# Nanobody substitutions against an eL8/eL30/eS12/Gadd45 domain

The target is ribosomal protein eL8/eL30/eS12/Gadd45 domain-containing protein.

Target sequence: MITTKQRLLQLLGLAQRASKIVSGEPQVLTAIRTQSAKLVFVGSDSGQATAKKIRDKCHYYQIDITEALSKQELSMALGRKRTVIAVVDQGFAKKMAQLVNQMQTG

Starting nanobody, numbered sequentially: EVQLVESGGGVVQPGRSLRLSCAASGFTISGGKMHWVRQAPGKGLEWIGNIYSDGDILYNPSLKSLVTISRDDSTNTLYLQMNSLRAEDTAIYYCARLKGIERGDGYWGKGTLVTVSS

Predicted starting complex, target first:
């Protein structure tokens, strides 16, 4: 039985292999500003300044953002150390958003 | 001032349908993403779905066959149609304008109670 989180991690891996993931703060900020970012992940254990900077830009440009995964979880899913990433494909982003929303049952 | 007011809740029999309304003021609902969320007694929040500014709708897969989200831009009102209601659908139903996916950040209505009981 695969948990919702496990499905999210698998989908992140698929998006990475399909070249639909942008990584690194400068590249993610550019993707936000240009509207190519459709969903942004910031590691839940990222520094407060980094998280605030990305969150504020996402809110300004109306890009979905989530902190549902830790840096370790993001890194495992993507096969590289990652703190902040952007999903730049709407199909992937909407499916991931569905999974994130399901995970947040409170 | 931003306000969201849900209405249409009440006591209904199992198997019946119910349409909830969410009247928005202080902002245009088509200008961003709107959500429906519910909370059953003693349980956490359960996401029902959202409608994007462009009209695309995303549902919780476990509820997709039971609910329909719609929006009337001319009245600035969000709707939730619920069909074949069961006792486990008893909950307070909220509409929300969220700044991101995280549910704690944004504007929420007061909720409307739906009780499914014979």
């Amino acid at each position: 039985m695969i948990t919702t989180k496990q499905r999210l991690l698998q989908l992140l891996g698929l998006a990475q292999r399909a070249s639909k993931i942008v990584s690194g703060e400068p590249q993610v900020l550019t993707a936000i500003r240009t509207q190519s970012a459709k969903l942004v992940f910031v590691g839940s254990d990222s520094g407060q300044a980094t998280a605030k900077k990305i969150r504020d830009k996402c809110h300004y440009y109306q890009i979905d953002i989530t902190e549902a995964l830790s840096k370790q979880e993001l890194s495992m899913a993507l096969g590289r150390k990652r703190t902040v990433i952007a999903v730049v494909d709407q199909g992937f982003a909407k499916k991931m958003a569905q999974l994130v929303n399901q995970m947040q049952t409170g | 001032e931003v306000q969201l007011v849900e209405s249409g809740g009440g006591v209904v029999q199992p198997g019946r349908s119910l349409r909830l309304s969410c009247a928005a003021s202080g902002f245009t609902i088509s200008g961003g993403k709107m959500h429906w969320v519910r909370q059953a007694p003693g349980k956490g929040l359960e996401w029902i779905g959202n409608i994007y500014s462009d009209g695309d709708i995303l549902y919780n897969p476990s509820l997709k066959s039971l609910v329909t989200i719609s929006r009337d831009d001319s009245t600035n009102t969000l709707y939730l149609q619920m069909n074949s209601l069961r006792a486990e659908d008893t909950a307070i139903y909220y509409c929300a304008r969220l700044k991101g996916i995280e549910r704690g950040d944004g504007y929420w209505g007061k909720g409307t109670l739906v009780t499914v009981s014979s």

All structures and outcomes here are computed predictions, unverified by measurement.

## R103F

Is R103F in the binder's CDR3 beneficial, detrimental or neutral?

It is predicted to be highly beneficial. Arginine hydrogen-bonds to the backbone of target N101 and Q104. Phenylalanine still lies against Q104 and bonds to it through its own backbone, while binder I101 gains a bond to Q104 and binder E102 loses one. This spot seems to prefer a hydrophobic side chain. The mutant becomes the parent.

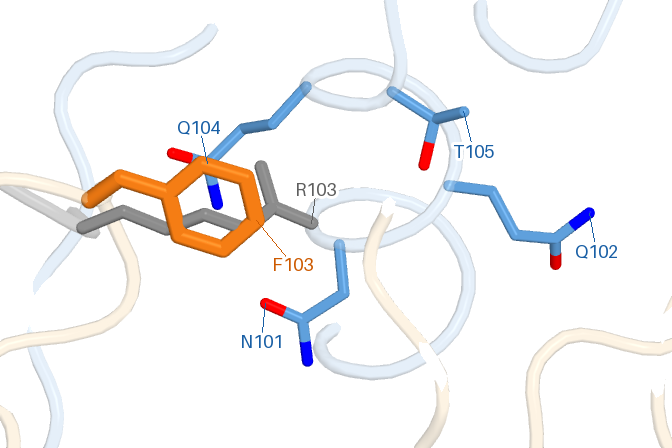
R103F, with the old side chain gray, the new one orange, and target N101, Q102, Q104 and T105 blue. Throughout, dashed lines are the polar contacts of just the one model drawn; some don't hold up in repeat predictions, and the text doesn't count them.

## K99Q/I101N

How would K99Q/I101N in CDR3 change the interaction?

It would likely weaken it greatly. Binder Q99 adds a hydrogen bond to target H59, but asparagine at 101 keeps only the backbone bonds, losing isoleucine's contacts with target L39, D64, A97 and V100. A polar group probably suits this largely hydrophobic patch poorly, though the two substitutions are not separated.

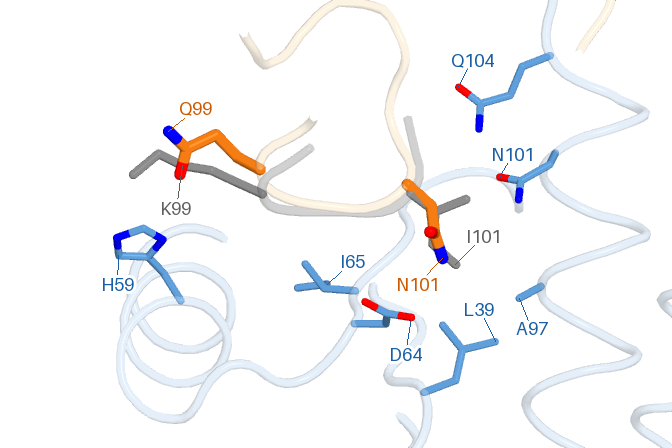
K99Q/I101N near target L39, H59, D64, I65 and A97.

## G100V/E102F

What does G100V/E102F in CDR3 do to affinity?

It sharply lowers predicted affinity. Valine meets target I65 and phenylalanine reaches target A68 and V100, but glutamate's hydrogen bonds to target T66 and the E67 backbone disappear. Binder F103 also lets go of target Q104. The new nonpolar contacts apparently cannot repay these losses.

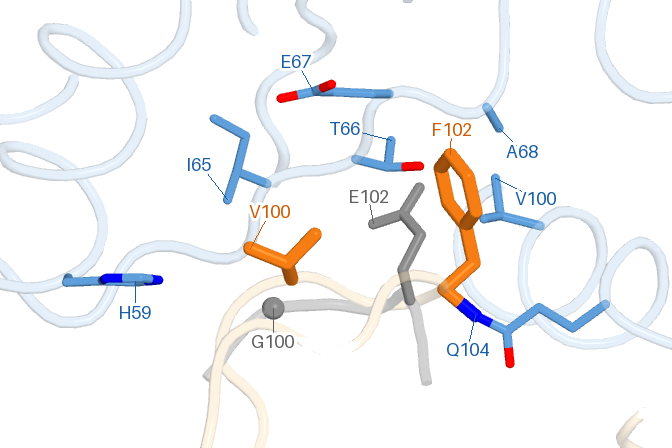
G100V/E102F near target I65, T66, E67, A68 and V100.

## D56W

What happens to affinity with D56W in CDR2?

Modelled affinity drops steeply. Aspartate forms a salt bridge with target K94, whereas tryptophan merely rests against it. This lone substitution suggests that complementing the lysine's charge matters more than covering it.

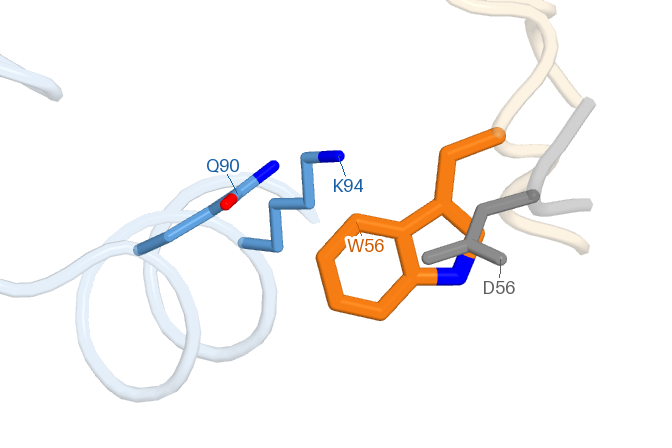
D56W beside target Q90 and K94.

## D54Y/F103Q

Does the D54Y/F103Q mutant gain or lose affinity?

It is expected to lose a great deal. In the parent, CDR2 residue D54 forms another salt bridge with target K94, and binder F103 lies against target Q104. The substitutions remove a charge and a hydrophobic ring, but the mutant cannot be placed reliably, so its contacts are unknown.

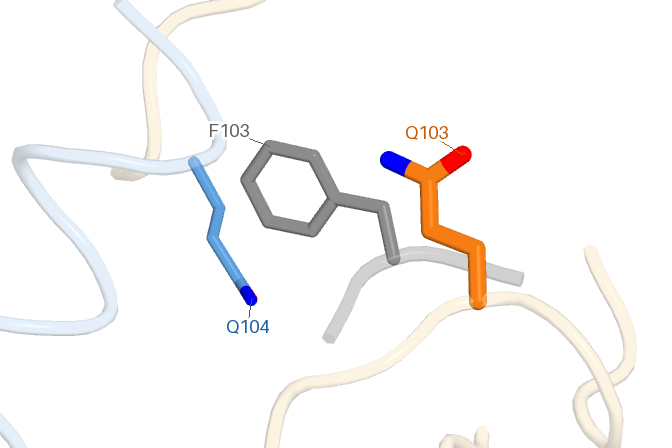
F103Q beside target Q104.

## L58I/I101L

Would you call L58I/I101L beneficial, detrimental or neutral?

The prediction is beneficial. In CDR2, I58 retains leucine's contact with target Q98 but not with K94. In CDR3, L101 keeps the hydrophobic patch and backbone bonds and adds target T66. Binder D54 also gains a hydrogen bond to target Q90. Both substitutions swap isomers, so shape probably explains the gain, and both carry forward.

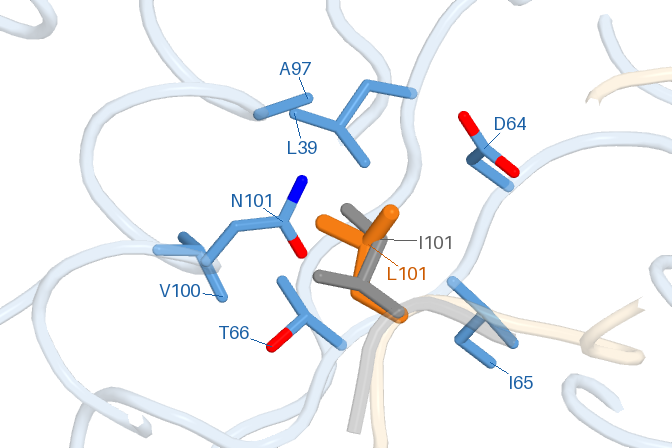
I101L among target L39, D64, I65, T66, A97 and V100.

## D54S/F103N

How would D54S/F103N alter the interaction?

It is predicted to weaken it severely. Serine lacks the charge that pairs binder D54 with target K94, and asparagine offers target Q104 less nonpolar surface than phenylalanine. Either could matter, but no dependable bound arrangement emerges to show how.

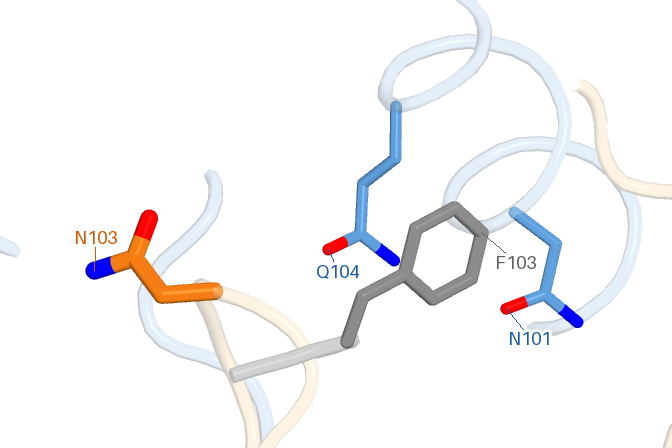
F103N near target N101 and Q104, with the mutant laid onto the parent's pose.

## D56P/Y59D

What does D56P/Y59D in CDR2 do to affinity?

It greatly lowers computed affinity. The parent's D56 pairs with target K94, and its Y59 backbone bonds to target Q98. Proline removes the charge and restricts the backbone, while aspartate replaces a ring with an acid. The mutant's placement is too uncertain to assign a cause.

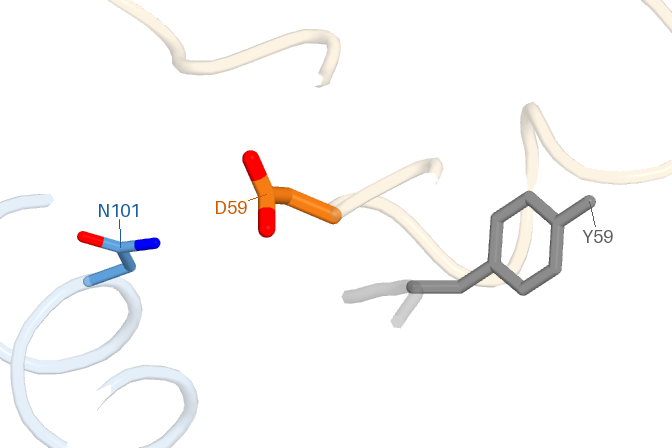
Y59D near target N101.

## K99Y/F103T

How does affinity respond to K99Y/F103T in CDR3?

Predicted affinity is much reduced. Tyrosine keeps target H59, reaches Q62 and pairs backbones with I65, but threonine has no lasting target contact. Binder D54 also loses its bond to target Q90. Losing phenylalanine's hold on target Q104 plausibly outweighs the gains, although tyrosine may share the blame.

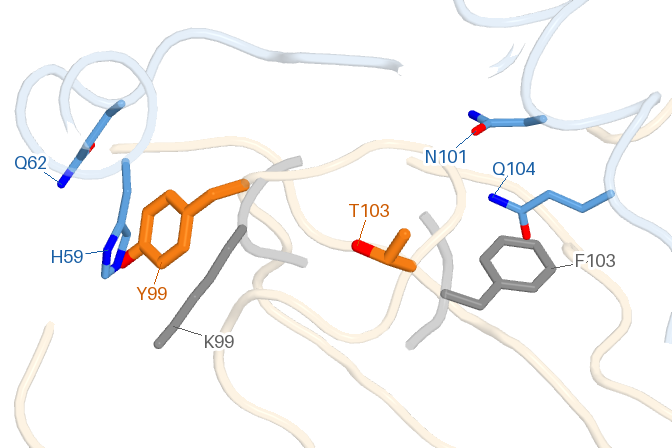
K99Y/F103T near target H59, Q62, N101 and Q104.

## G31H/G32Y

Does G31H/G32Y in CDR1 bring a gain or a loss of affinity?

It brings a predicted gain. Histidine only grazes target Q62, as glycine does, but tyrosine settles against Q62 from a position with no stable contact before. Binder K99 adds a backbone hydrogen bond to target H59. The ring may usefully extend the interface, though neither substitution is isolated. Both join the parent.

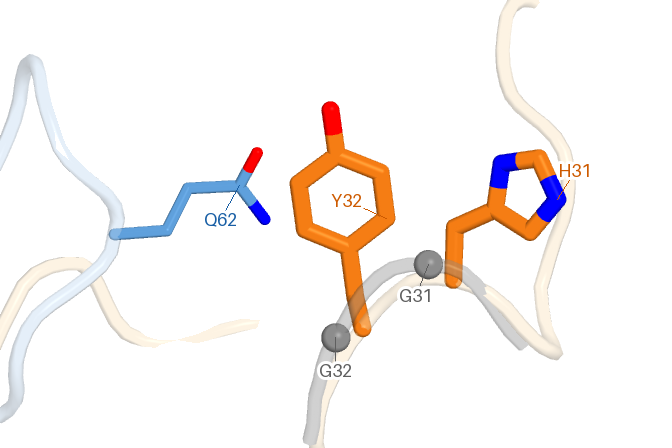
G31H/G32Y beside target Q62.

## Y32N/Y52D

Is Y32N/Y52D beneficial, detrimental or neutral?

It is modelled as highly detrimental. Binder N32 loses target Q62, and D52 in CDR2 scarcely reaches target K94, which tyrosine leans on. Binder D54 loses its salt bridge too. Lost ring contacts and crowding of negative charges could both contribute.

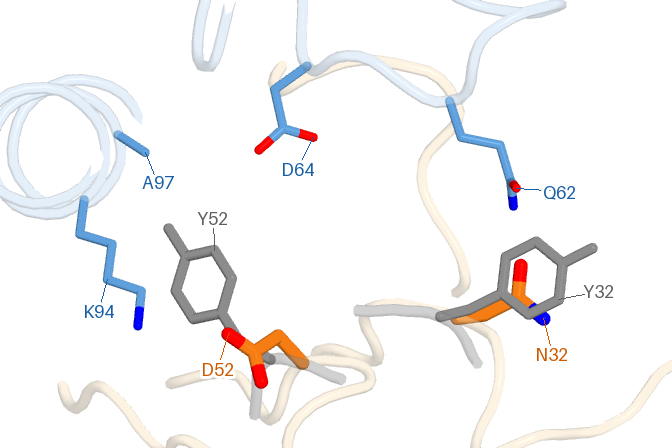
Y32N/Y52D near target Q62, D64, K94 and A97.

## K33R/Y52W

How would K33R/Y52W change the interaction?

It is expected to weaken it. Arginine in CDR1 preserves the salt bridge to target D64, and tryptophan keeps target K94 while adding A97. Binder L101 even gains a backbone bond to target N101. These contacts do not explain the decline.

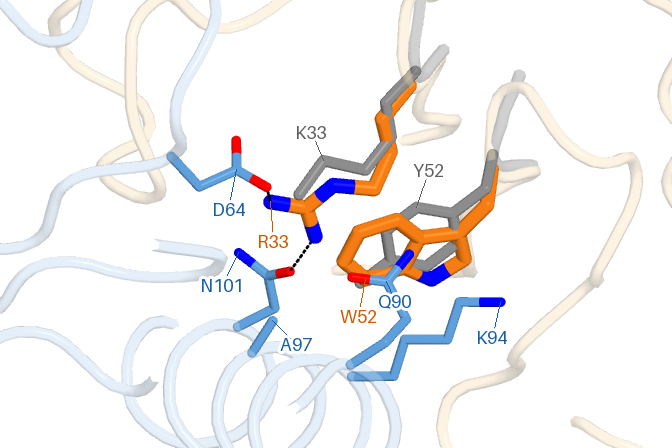
K33R/Y52W near target D64, K94, A97 and N101.

## K99R/L101T

What does K99R/L101T in CDR3 do to affinity?

It lowers modelled affinity substantially. Arginine stays against target H59 but loses the backbone bond. Threonine hydrogen-bonds to target T66 yet no longer reaches L39 or D64, so it may be too short and polar for this patch. Contacts elsewhere with target Q62 and T105 also lapse, leaving several possible causes.

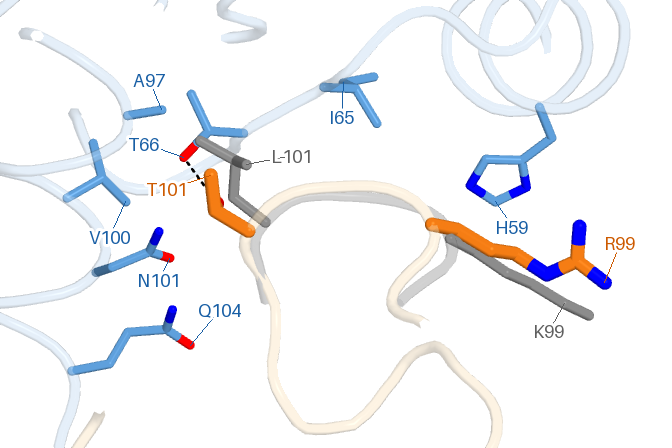
K99R/L101T near target H59, I65, T66, A97 and V100.

## F103L

What happens to affinity with F103L?

Predicted affinity stays about the same. Leucine reproduces phenylalanine's packing and backbone bond with target Q104, suggesting that hydrophobic bulk suffices without an aromatic ring. The parent keeps F103.

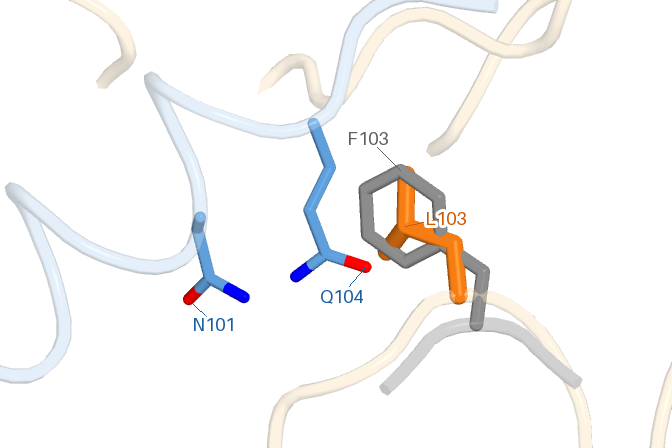
F103L beside target N101 and Q104.

## Y52W/E102F

Does the Y52W/E102F mutant gain or lose affinity?

It is predicted to lose heavily. Tryptophan again adds target A97, while phenylalanine trades the hydrogen bonds to target T66 and E67 for contact with Q104. This echoes G100V/E102F and hints that glutamate's bonds matter, but Y52W also appears in another weaker mutant.

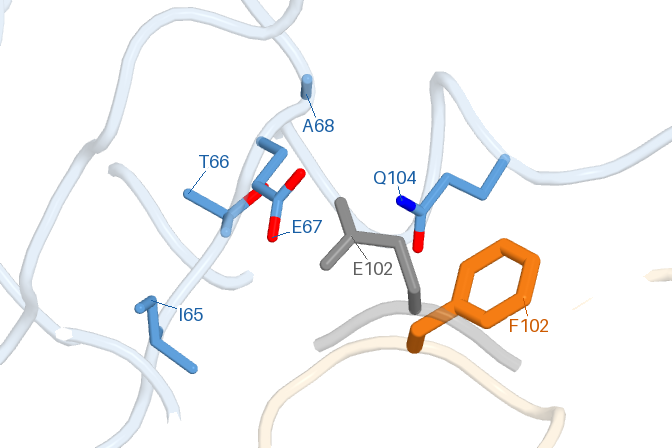
E102F near target T66, E67, A68 and Q104.

## D54P

Would D54P in CDR2 be beneficial, detrimental or neutral?

The prediction is strongly detrimental. Proline gives up the salt bridge to target K94 and finds no replacement. Binder Y32 and Y52 also leave target Q62 and K94, respectively, so a distorted loop may compound the lost charge.

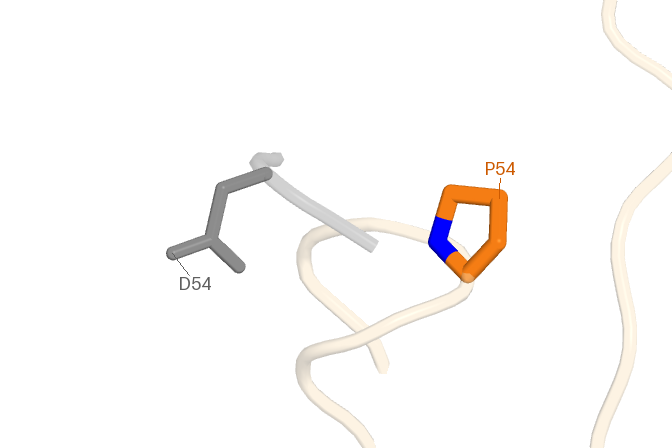
D54P, with the parent laid onto the mutant's pose and no target residue close enough to draw.

## L101I

How would L101I affect the interaction?

It would weaken it, according to the prediction. Isoleucine touches the same target residues as leucine, although binder K99 loses its backbone bond to target H59. Branching nearer the backbone may fit the loop less comfortably. This reversal supports a contribution from leucine to the L58I/I101L gain.

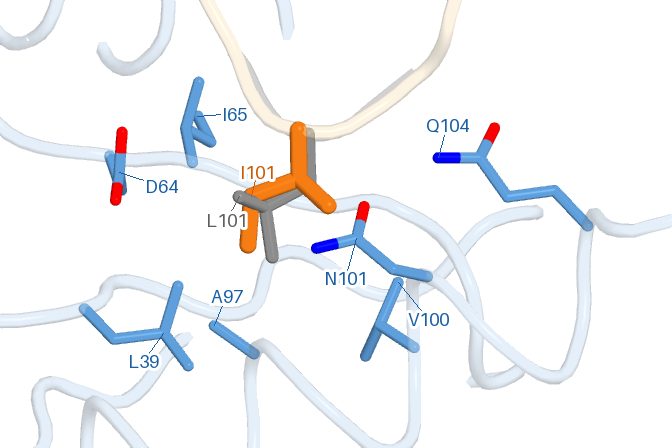
L101I among target L39, D64, I65, A97 and V100.

## Y32F

What does Y32F in CDR1 do to affinity?

It leaves computed affinity essentially unchanged. Phenylalanine rests against target Q62 as tyrosine does, so the hydroxyl appears dispensable. The parent keeps Y32.

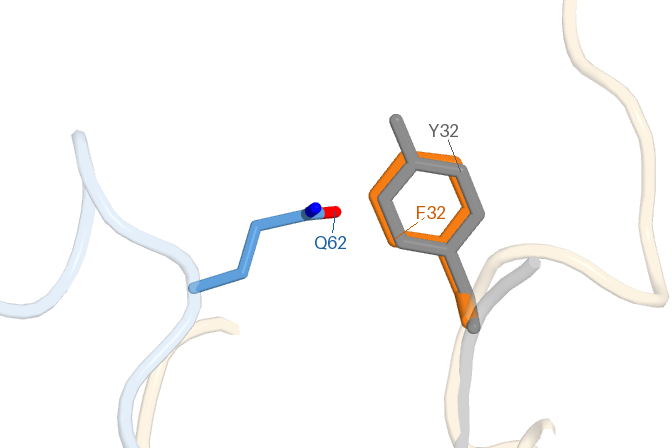
Y32F beside target Q62.

## D56N/E102Y

How does affinity respond to D56N/E102Y?

Expected affinity falls sharply. Asparagine turns the salt bridge with target K94 into a hydrogen bond. Tyrosine loses glutamate's bonds to target T66 and E67 and only brushes Q104. Both acids probably matter, though their shares cannot be separated.

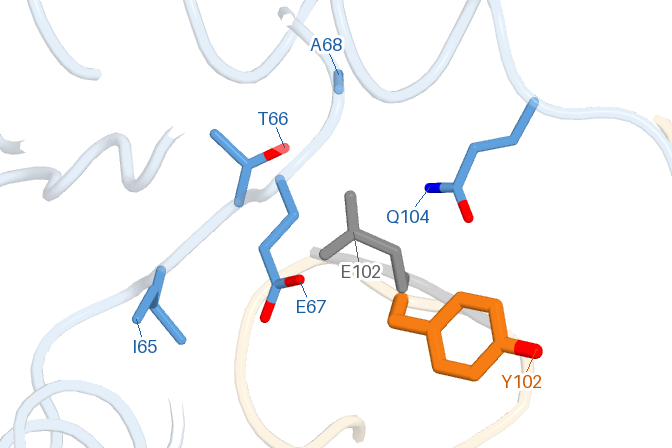
E102Y near target T66, E67, A68 and Q104.

## What the target wants from a binder

The best design carries G31H/G32Y/L58I/I101L/R103F and is predicted to bind far better than the start.

Its sequence is: EVQLVESGGGVVQPGRSLRLSCAASGFTISHYKMHWVRQAPGKGLEWIGNIYSDGDIIYNPSLKSLVTISRDDSTNTLYLQMNSLRAEDTAIYYCARLKGLEFGDGYWGKGTLVTVSS

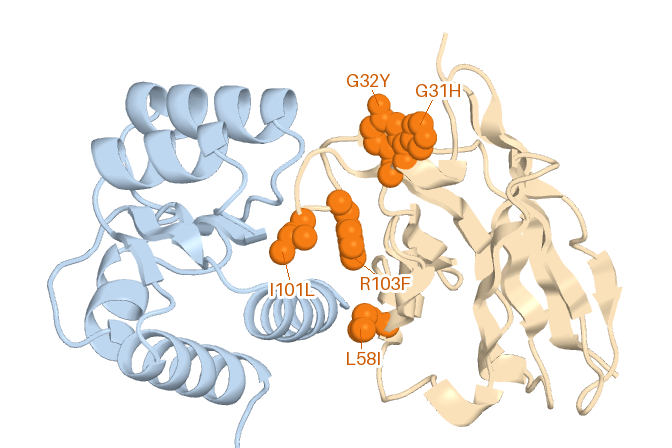
The final complex, with the target pale blue, the binder pale orange and side chains that differ from the start as orange spheres.

In CDR3, the predictions favor leucine over isoleucine at binder position 101, against target L39, A97 and V100, with its backbone paired to target I65. They favor glutamate at binder 102, bonding to target T66 and E67, and a sizeable hydrophobic residue, phenylalanine or leucine, at binder 103 against target Q104.

Around target K94, they favor aspartates at binder 54 and 56, with binder Y52 alongside. Either tyrosine or phenylalanine at binder 32 suits target Q62. The best design also keeps binder K33 paired with target D64, binder K99 against target H59, and binder W47, I58 and Y59 around target Q98, though none is tested alone.

The predictions argue against replacing the acids at binder 54, 56 and 102, putting proline in CDR2, or placing small polar residues at binder 101 and 103, with much of that evidence coming from paired substitutions. Extra packing is not expected to make up for lost salt bridges or glutamate's hydrogen bonds.